A phenylalanine just past the end of a β-strand, with a helix lying alongside, marks this site on the O-acetyl-ADP-ribose deacetylase of Faecalibacterium. The binder is a nanobody. All structures here are computed models, so every effect on binding is a prediction rather than a measurement.

Target, possibly one domain of the protein: MPFLMIRNDITKVAADAIVNPANRNLLQGSGTSRAIYQAAGEQELTASCEAIGRCDLGRAVCTPAFGLPVKYIFHAVCPAWHGGGFGEAEQLAGAYHSALELAAEYHCESVAFPLLSSGNYG

Starting nanobody: QVQLVETGGGLVQAGGSLRLSCAASGNTDSILTIGWFRQAPGKQRELVAAIINTGITSYADSVKGRFTISRDNTKGSVYLQMNSLKPEDTAVYYCAAFAPESEYLYKLYWGRGTQVTVSS

Predicted starting complex, target first:
């Protein structure tokens, strides 16, 4: 079975919200983040993130989804999105907790998350 | 598919304690996060406590030091021990689980809720 590029798959998933693997300054990243920005509209999403400013590690913030076929983007800040390191489990837990709060606040029943390959760790 | 059933709600005097249970069934091994929300009349539903699949917990500031969330992975049950209850803790308490539906998609599953009433 051929592998599809994962970043493209997440931008086409039908969900109420999509999670962007974000950094603390809410600046466009590479890989999945780039795919999300390109699909949403780089100018619009950049401006929305600049208006928010920053988001601490283990937290998430919400923006409109612009050109994406979802209602919202949850920008979740966790080092595990970018390859791993010490303290990742606690920071990942915080990011999921924050995303759960946002999903409830914005009445989302479903959220598309970027893949974190557990098989590559094992 | 995940189904959640809450028990343990009721009427209690201020300063008292209650223990809520959330029984999870279905694909419970895949639950990423399970937690307790509450909703008082006329207010938005708020997250009270959560526990992730690694066992790490988090709490709303309003309940820190009074409430404890725990999980029995053998039974697939999650508990909320509520101590030093106050009238402002009066709400319907909902168990919620965040679990994968497919490769990318996670869904938020809700229980029916259980009423907690704290009298002064």

Numbering runs sequentially along each chain, without an antibody scheme. The binder's CDR3 pairs backbone to backbone with target Glu109, Val111 and that phenylalanine, Phe113. CDR1, CDR2 and the framework cover the target helix from Ala89 to Ala104. Each variant makes one swap in the template, the best design so far.

Binder Tyr104, in CDR3, lies against target Ile6, Ile10, Val13 and Leu115 and hydrogen-bonds to the backbones of Ile6 and Phe113. What does Y104V do?

Prediction: Computed affinity is about the same, and the template keeps tyrosine. Valine gives up Ile6 and Ile10 but retains Val13, Leu115 and the backbone bond to Phe113. A smaller nonpolar side chain seems sufficient.

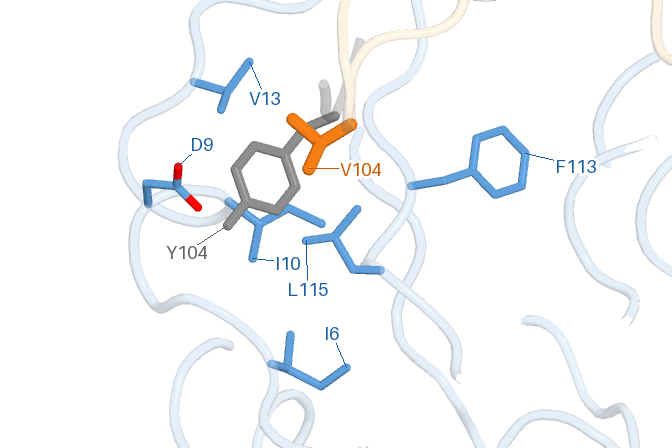
Y104V, with the old side chain gray, the new one orange, and target residues including Ile10, Val13 and Leu115 blue. In every panel, a dashed line is a polar contact in that particular model; the description keeps to bonds found in a majority of the models.

Binder Leu108, in CDR3, shares a backbone hydrogen bond with target Glu109. How does L108H fare?

Prediction: The variant is a poorer predicted binder, so leucine stays. It cannot be placed reliably on the target, leaving its contacts unknown. The more polar histidine may be ill suited to the surface near target Leu100.

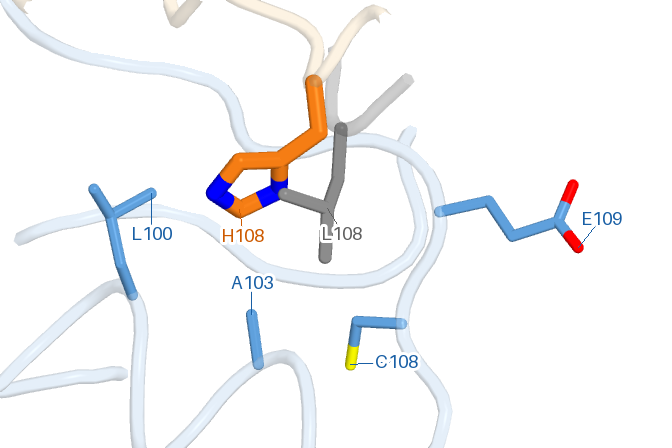
L108H beside target Leu100, Ala103, Cys108 and Glu109.

Binder Thr33, in CDR1, only grazes target Tyr96 and Leu100. What follows from T33G?

Prediction: Modeled affinity decreases, and the swap is dropped. No dependable binding arrangement emerges, but removing the side chain could leave a gap or loosen the loop.

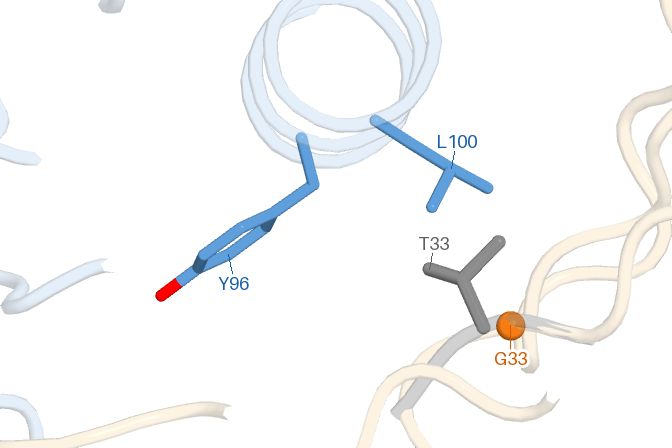
T33G near target Tyr96 and Leu100.

Binder Ile56, in CDR2, rests on Ala89 and Ala93 of the target helix. What is the effect of I56S?

Prediction: The swap is expected to enhance affinity and joins the template. Serine merely brushes those alanines, so added contact cannot explain the gain. A small polar residue may sit more easily at this edge of the interface.

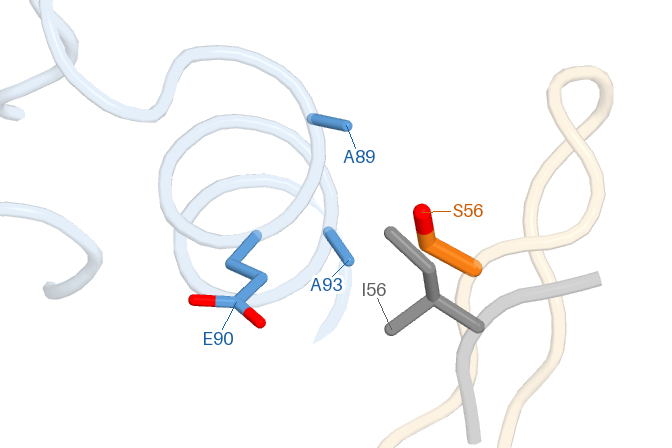
I56S with target Ala89, Glu90 and Ala93.

In this template, binder Thr33 leans on target Leu100. How does T33I compare?

Prediction: This is a much better predicted binder and becomes the template. Isoleucine contacts target Tyr96 as well as Leu100. It keeps threonine's branched shape while replacing the hydroxyl with a larger hydrocarbon group, which probably fills this hydrophobic patch more completely.

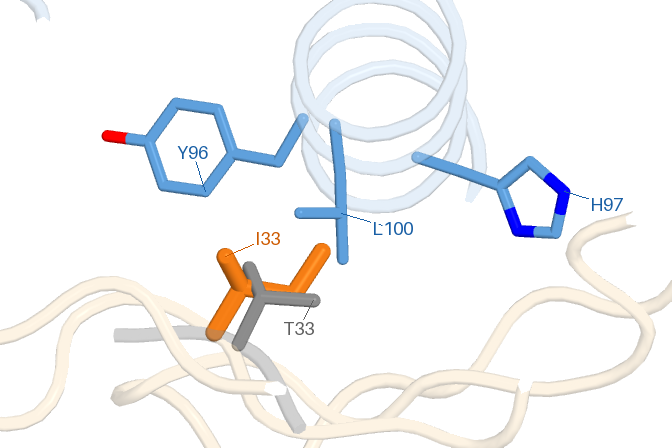
T33I facing target Tyr96, His97 and Leu100.

Binder Ser102, in CDR3, makes no lasting contact with the target. What happens with S102A?

Prediction: Expected affinity hardly moves, and serine stays. Alanine does not engage the target either. A hydrogen bond from binder Tyr104 to the backbone of target Asn8, present in the template, disappears without evident cost.

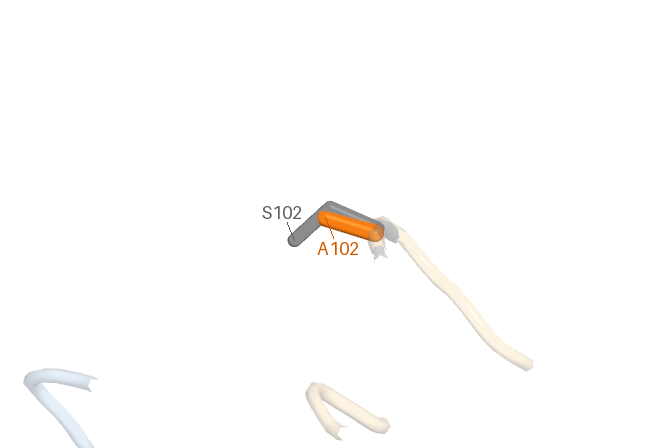
S102A, with no target residue near enough to draw.

Binder Thr57, in CDR2, skims target Ala93. Does T57S matter?

Prediction: The variant is a comparable predicted binder and is not carried forward. Serine touches Ala93 just as lightly, suggesting that threonine's methyl group adds little.

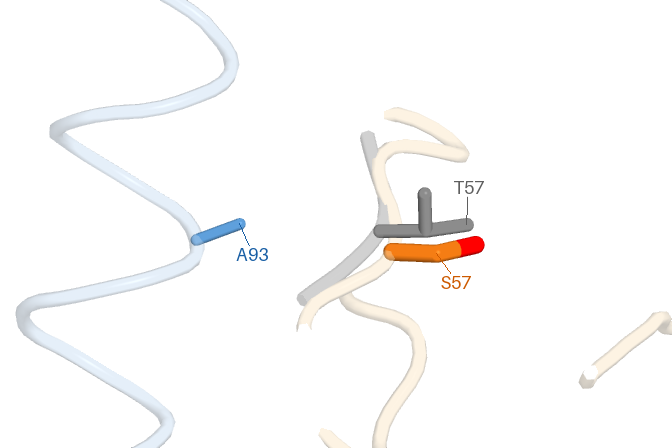
T57S next to target Ala93.

Binder Tyr106, in CDR3, pairs its backbone with target Val111 and lies against Phe113. What does Y106I bring?

Prediction: Computed affinity decreases sharply, so tyrosine remains. Isoleucine preserves both interactions, but binder Leu32 loses target Phe113, and binder Tyr104 loses its packing and hydrogen bond with target Asn8. The flat ring may support the neighboring loops in a way that a branched side chain cannot.

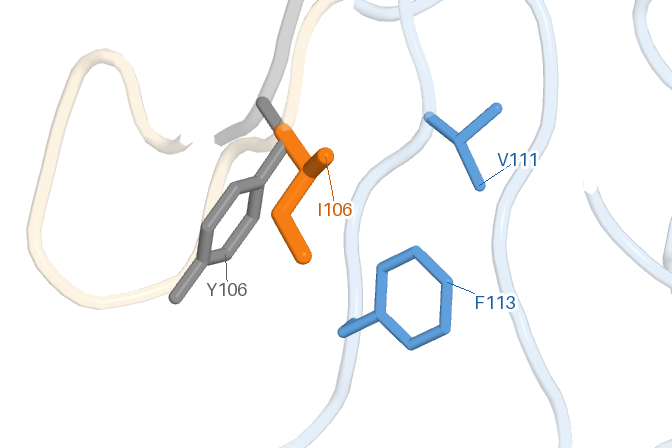
Y106I against target Val111 and Phe113.

Binder Ser56 now contacts target Ala89. What comes of S56V?

Prediction: Little change in affinity is expected, and the template keeps serine. Valine reaches target Ala89, Glu90 and Ala93. Meanwhile binder Ser58 loses target Ala93, and binder Tyr104 loses target Pro114 and its bond to Asn8, so gains and losses may cancel.

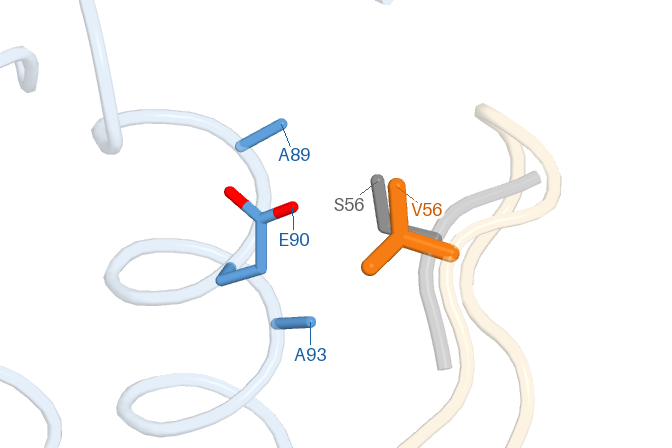
S56V beside target Ala89, Glu90 and Ala93.

Binder Tyr104 currently meets target Asn8, Ile10, Val13 and Pro114, with hydrogen bonds to the Asn8 and Phe113 backbones. How does Y104N perform?

Prediction: It is a far poorer predicted binder and is set aside. Asparagine keeps the backbone pairing and adds a hydrogen bond to the Phe113 backbone, but the packing and the Asn8 bond vanish. Since valine was tolerated in the starting design, nonpolar contact seems to matter more here than the ring itself.

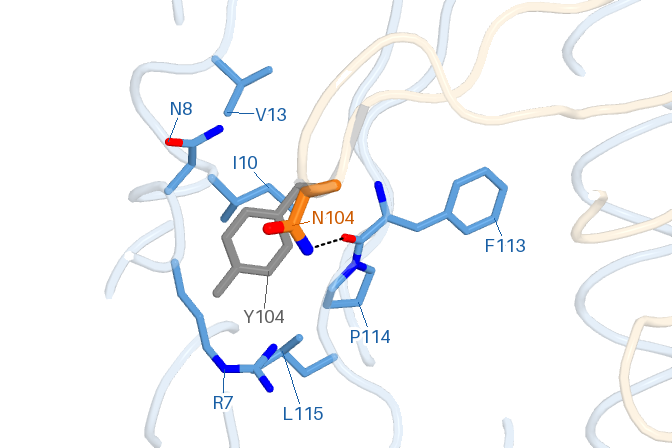
Y104N among target Asn8, Ile10, Val13, Phe113 and Pro114.

Binder Ile52, in CDR2, nestles against target Leu92, Ala93 and Tyr96. What results from I52G?

Prediction: The swap is expected to reduce affinity greatly, and isoleucine stays. Glycine has no stable contact with the target. Binder Leu47 also loses target Leu100, binder Ser58 loses Ala93, and binder Tyr104 loses its bond to Asn8. Isoleucine's nonpolar bulk probably helps seat the whole nanobody.

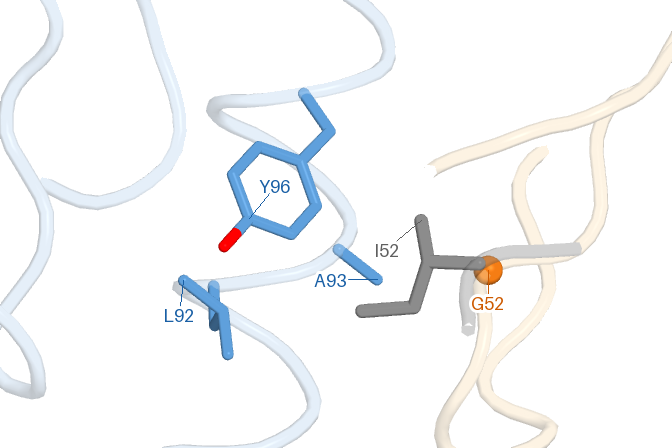
I52G opposite target Leu92, Ala93 and Tyr96.

With binder Tyr106 still bonded to target Val111 and resting on Phe113, what does Y106W do?

Prediction: Modeled affinity decreases steeply, leaving the template unchanged. The complex is too uncertain to assign contacts. Tryptophan may be too large, and together with the isoleucine result this suggests a need for tyrosine's particular shape or its hydroxyl.

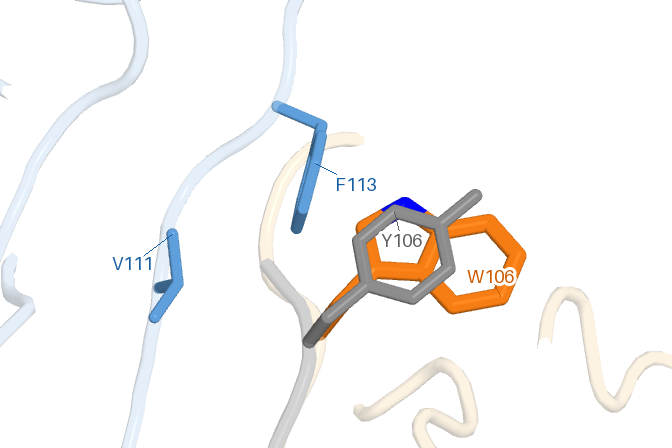
Y106W with target Val111 and Phe113.

Binder Thr57 has only glancing contact with target Ala93. How does T57F turn out?

Prediction: The variant is a much poorer predicted binder and is discarded. Its position on the target is unresolved, so contacts offer no explanation. Because serine was tolerated, the ring may be too bulky or the hydroxyl may be useful.

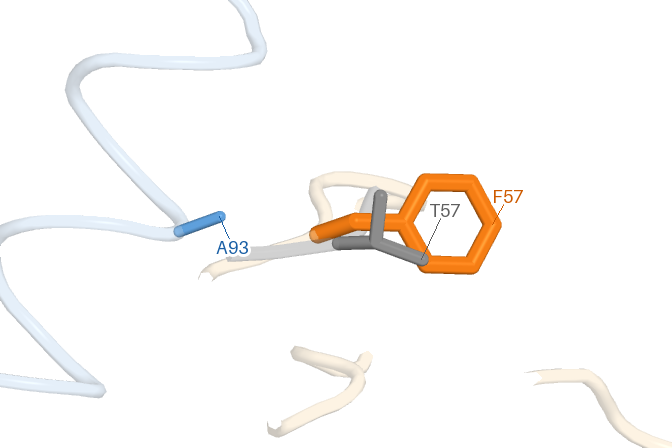
T57F overlaid on the template's pose, near target Ala93.

Binder Ser58, in CDR2, touches target Ala93 and His97 and hydrogen-bonds to the histidine. What is expected of S58R?

Prediction: Computed affinity stays roughly level, and serine is retained. Arginine hydrogen-bonds to target Ser98 and the Gly58 backbone, and lies along His97 and Arg59. Binder Ile33 and Ile52 gain target His97, and binder Phe37 gains Glu101. However, binder Leu32 loses target Phe113, and binder Leu47 loses His97 and Leu100. Those losses and repulsion from Arg59 plausibly offset the gains.

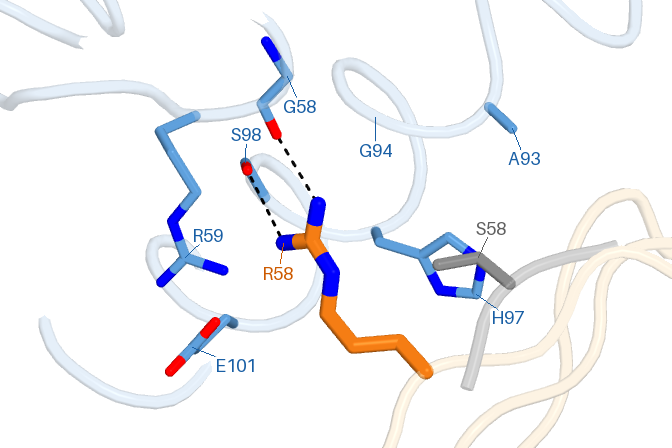
S58R near target Gly58, Arg59, His97 and Ser98.

Binder Phe98, in CDR3, presses on target Leu100, Ala103, Val111 and Phe113. Where does F98L lead?

Prediction: Modeled affinity increases, and the swap enters the template. Leucine keeps only Phe113, and binder Tyr104 loses its bond to target Asn8, so the contacts do not account for the improvement. Perhaps a smaller hydrophobic side chain relieves crowding.

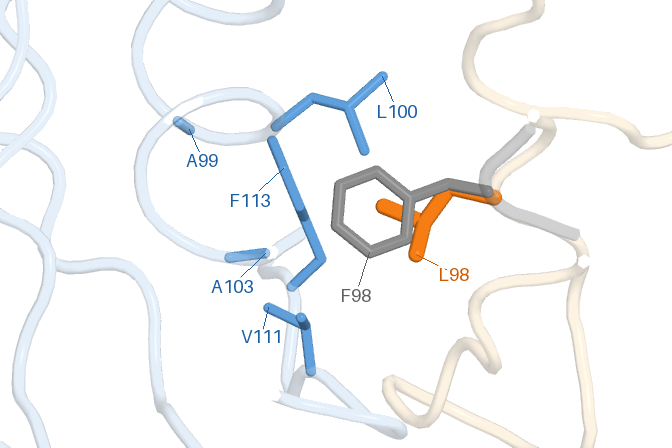
F98L amid target Leu100, Ala103, Val111 and Phe113.

Binder Ile52 still covers target Leu92, Ala93 and Tyr96. What does I52T change?

Prediction: This swap is expected to reduce affinity and is not kept. Threonine meets target Ala93, Tyr96 and His97 but misses Leu92, and the nanobody shifts. Binder Ile33 and Ser56 pick up target His97, and binder Thr54 reaches Ala89. Binder Leu47 and Leu108 slip off target Leu100, with Leu47 also leaving His97. As with glycine, lost nonpolar bulk is the likely cause.

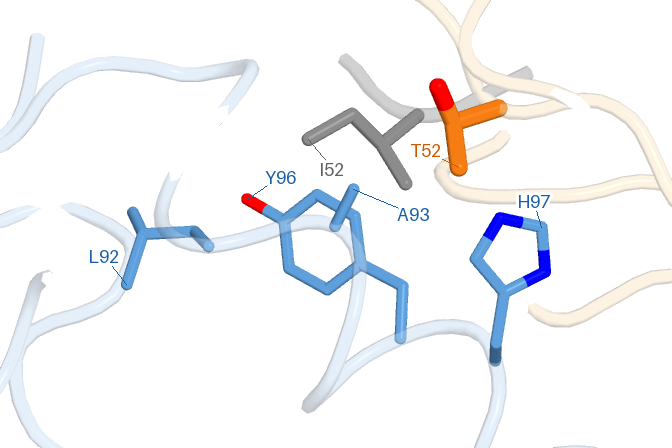
I52T beside target Leu92, Ala93, Tyr96 and His97.

Binder Ser56 sits just within reach of target Ala89 and Ala93. How does S56W compare?

Prediction: The variant is a poorer predicted binder, so serine stays. Tryptophan lies on target Ala89 and Glu90, while binder Leu108 trades target Leu100 for Ala103. With serine and valine alike, and isoleucine and tryptophan behind serine, size appears to matter more than polarity.

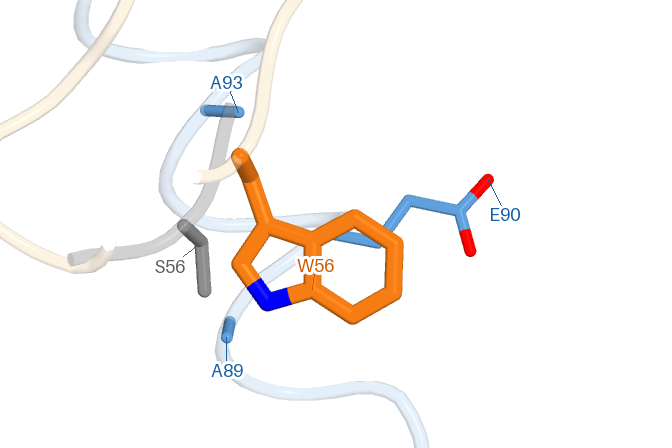
S56W with target Ala89, Glu90 and Ala93.

The best design overall is T33I/I56S/F98L, a far better predicted binder than the starting nanobody, with a confidently modeled interface.

Final sequence: QVQLVETGGGLVQAGGSLRLSCAASGNTDSILIIGWFRQAPGKQRELVAAIINTGSTSYADSVKGRFTISRDNTKGSVYLQMNSLKPEDTAVYYCAALAPESEYLYKLYWGRGTQVTVSS

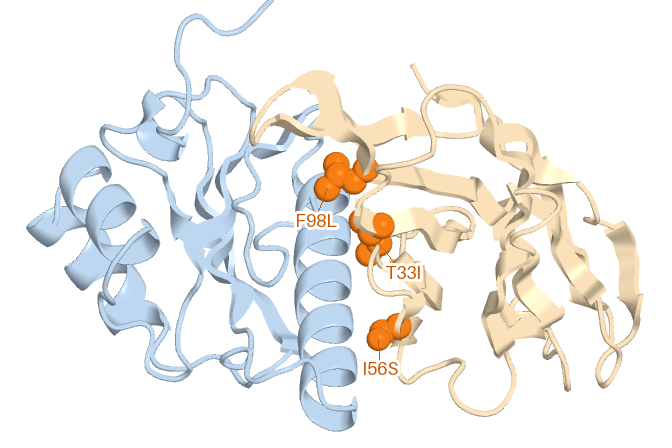
The final complex, with the target pale blue, the binder pale orange and the T33I/I56S/F98L side chains as orange spheres.

Along the target helix, the predictions favor nonpolar coverage of Leu92, Tyr96 and Leu100, with isoleucine at binder positions 33 and 52. Framework Phe37, Leu47 and Trp110 extend the contact along this helix, though they were never varied. In CDR3, the models favor backbone pairing with target Glu109, Val111 and Phe113, supported by tyrosine at binder position 106, leucine at 98 and 108, and a side chain with nonpolar surface, such as tyrosine or valine, at 104. Small residues suit binder positions 56 and 57, while 58 tolerates arginine and 102 tolerates alanine.

In the binder, the predictions disfavor glycine at 33 or 52, threonine at 52, asparagine at 104, histidine at 108, large aromatics at 56 or 57, and isoleucine or tryptophan at 106.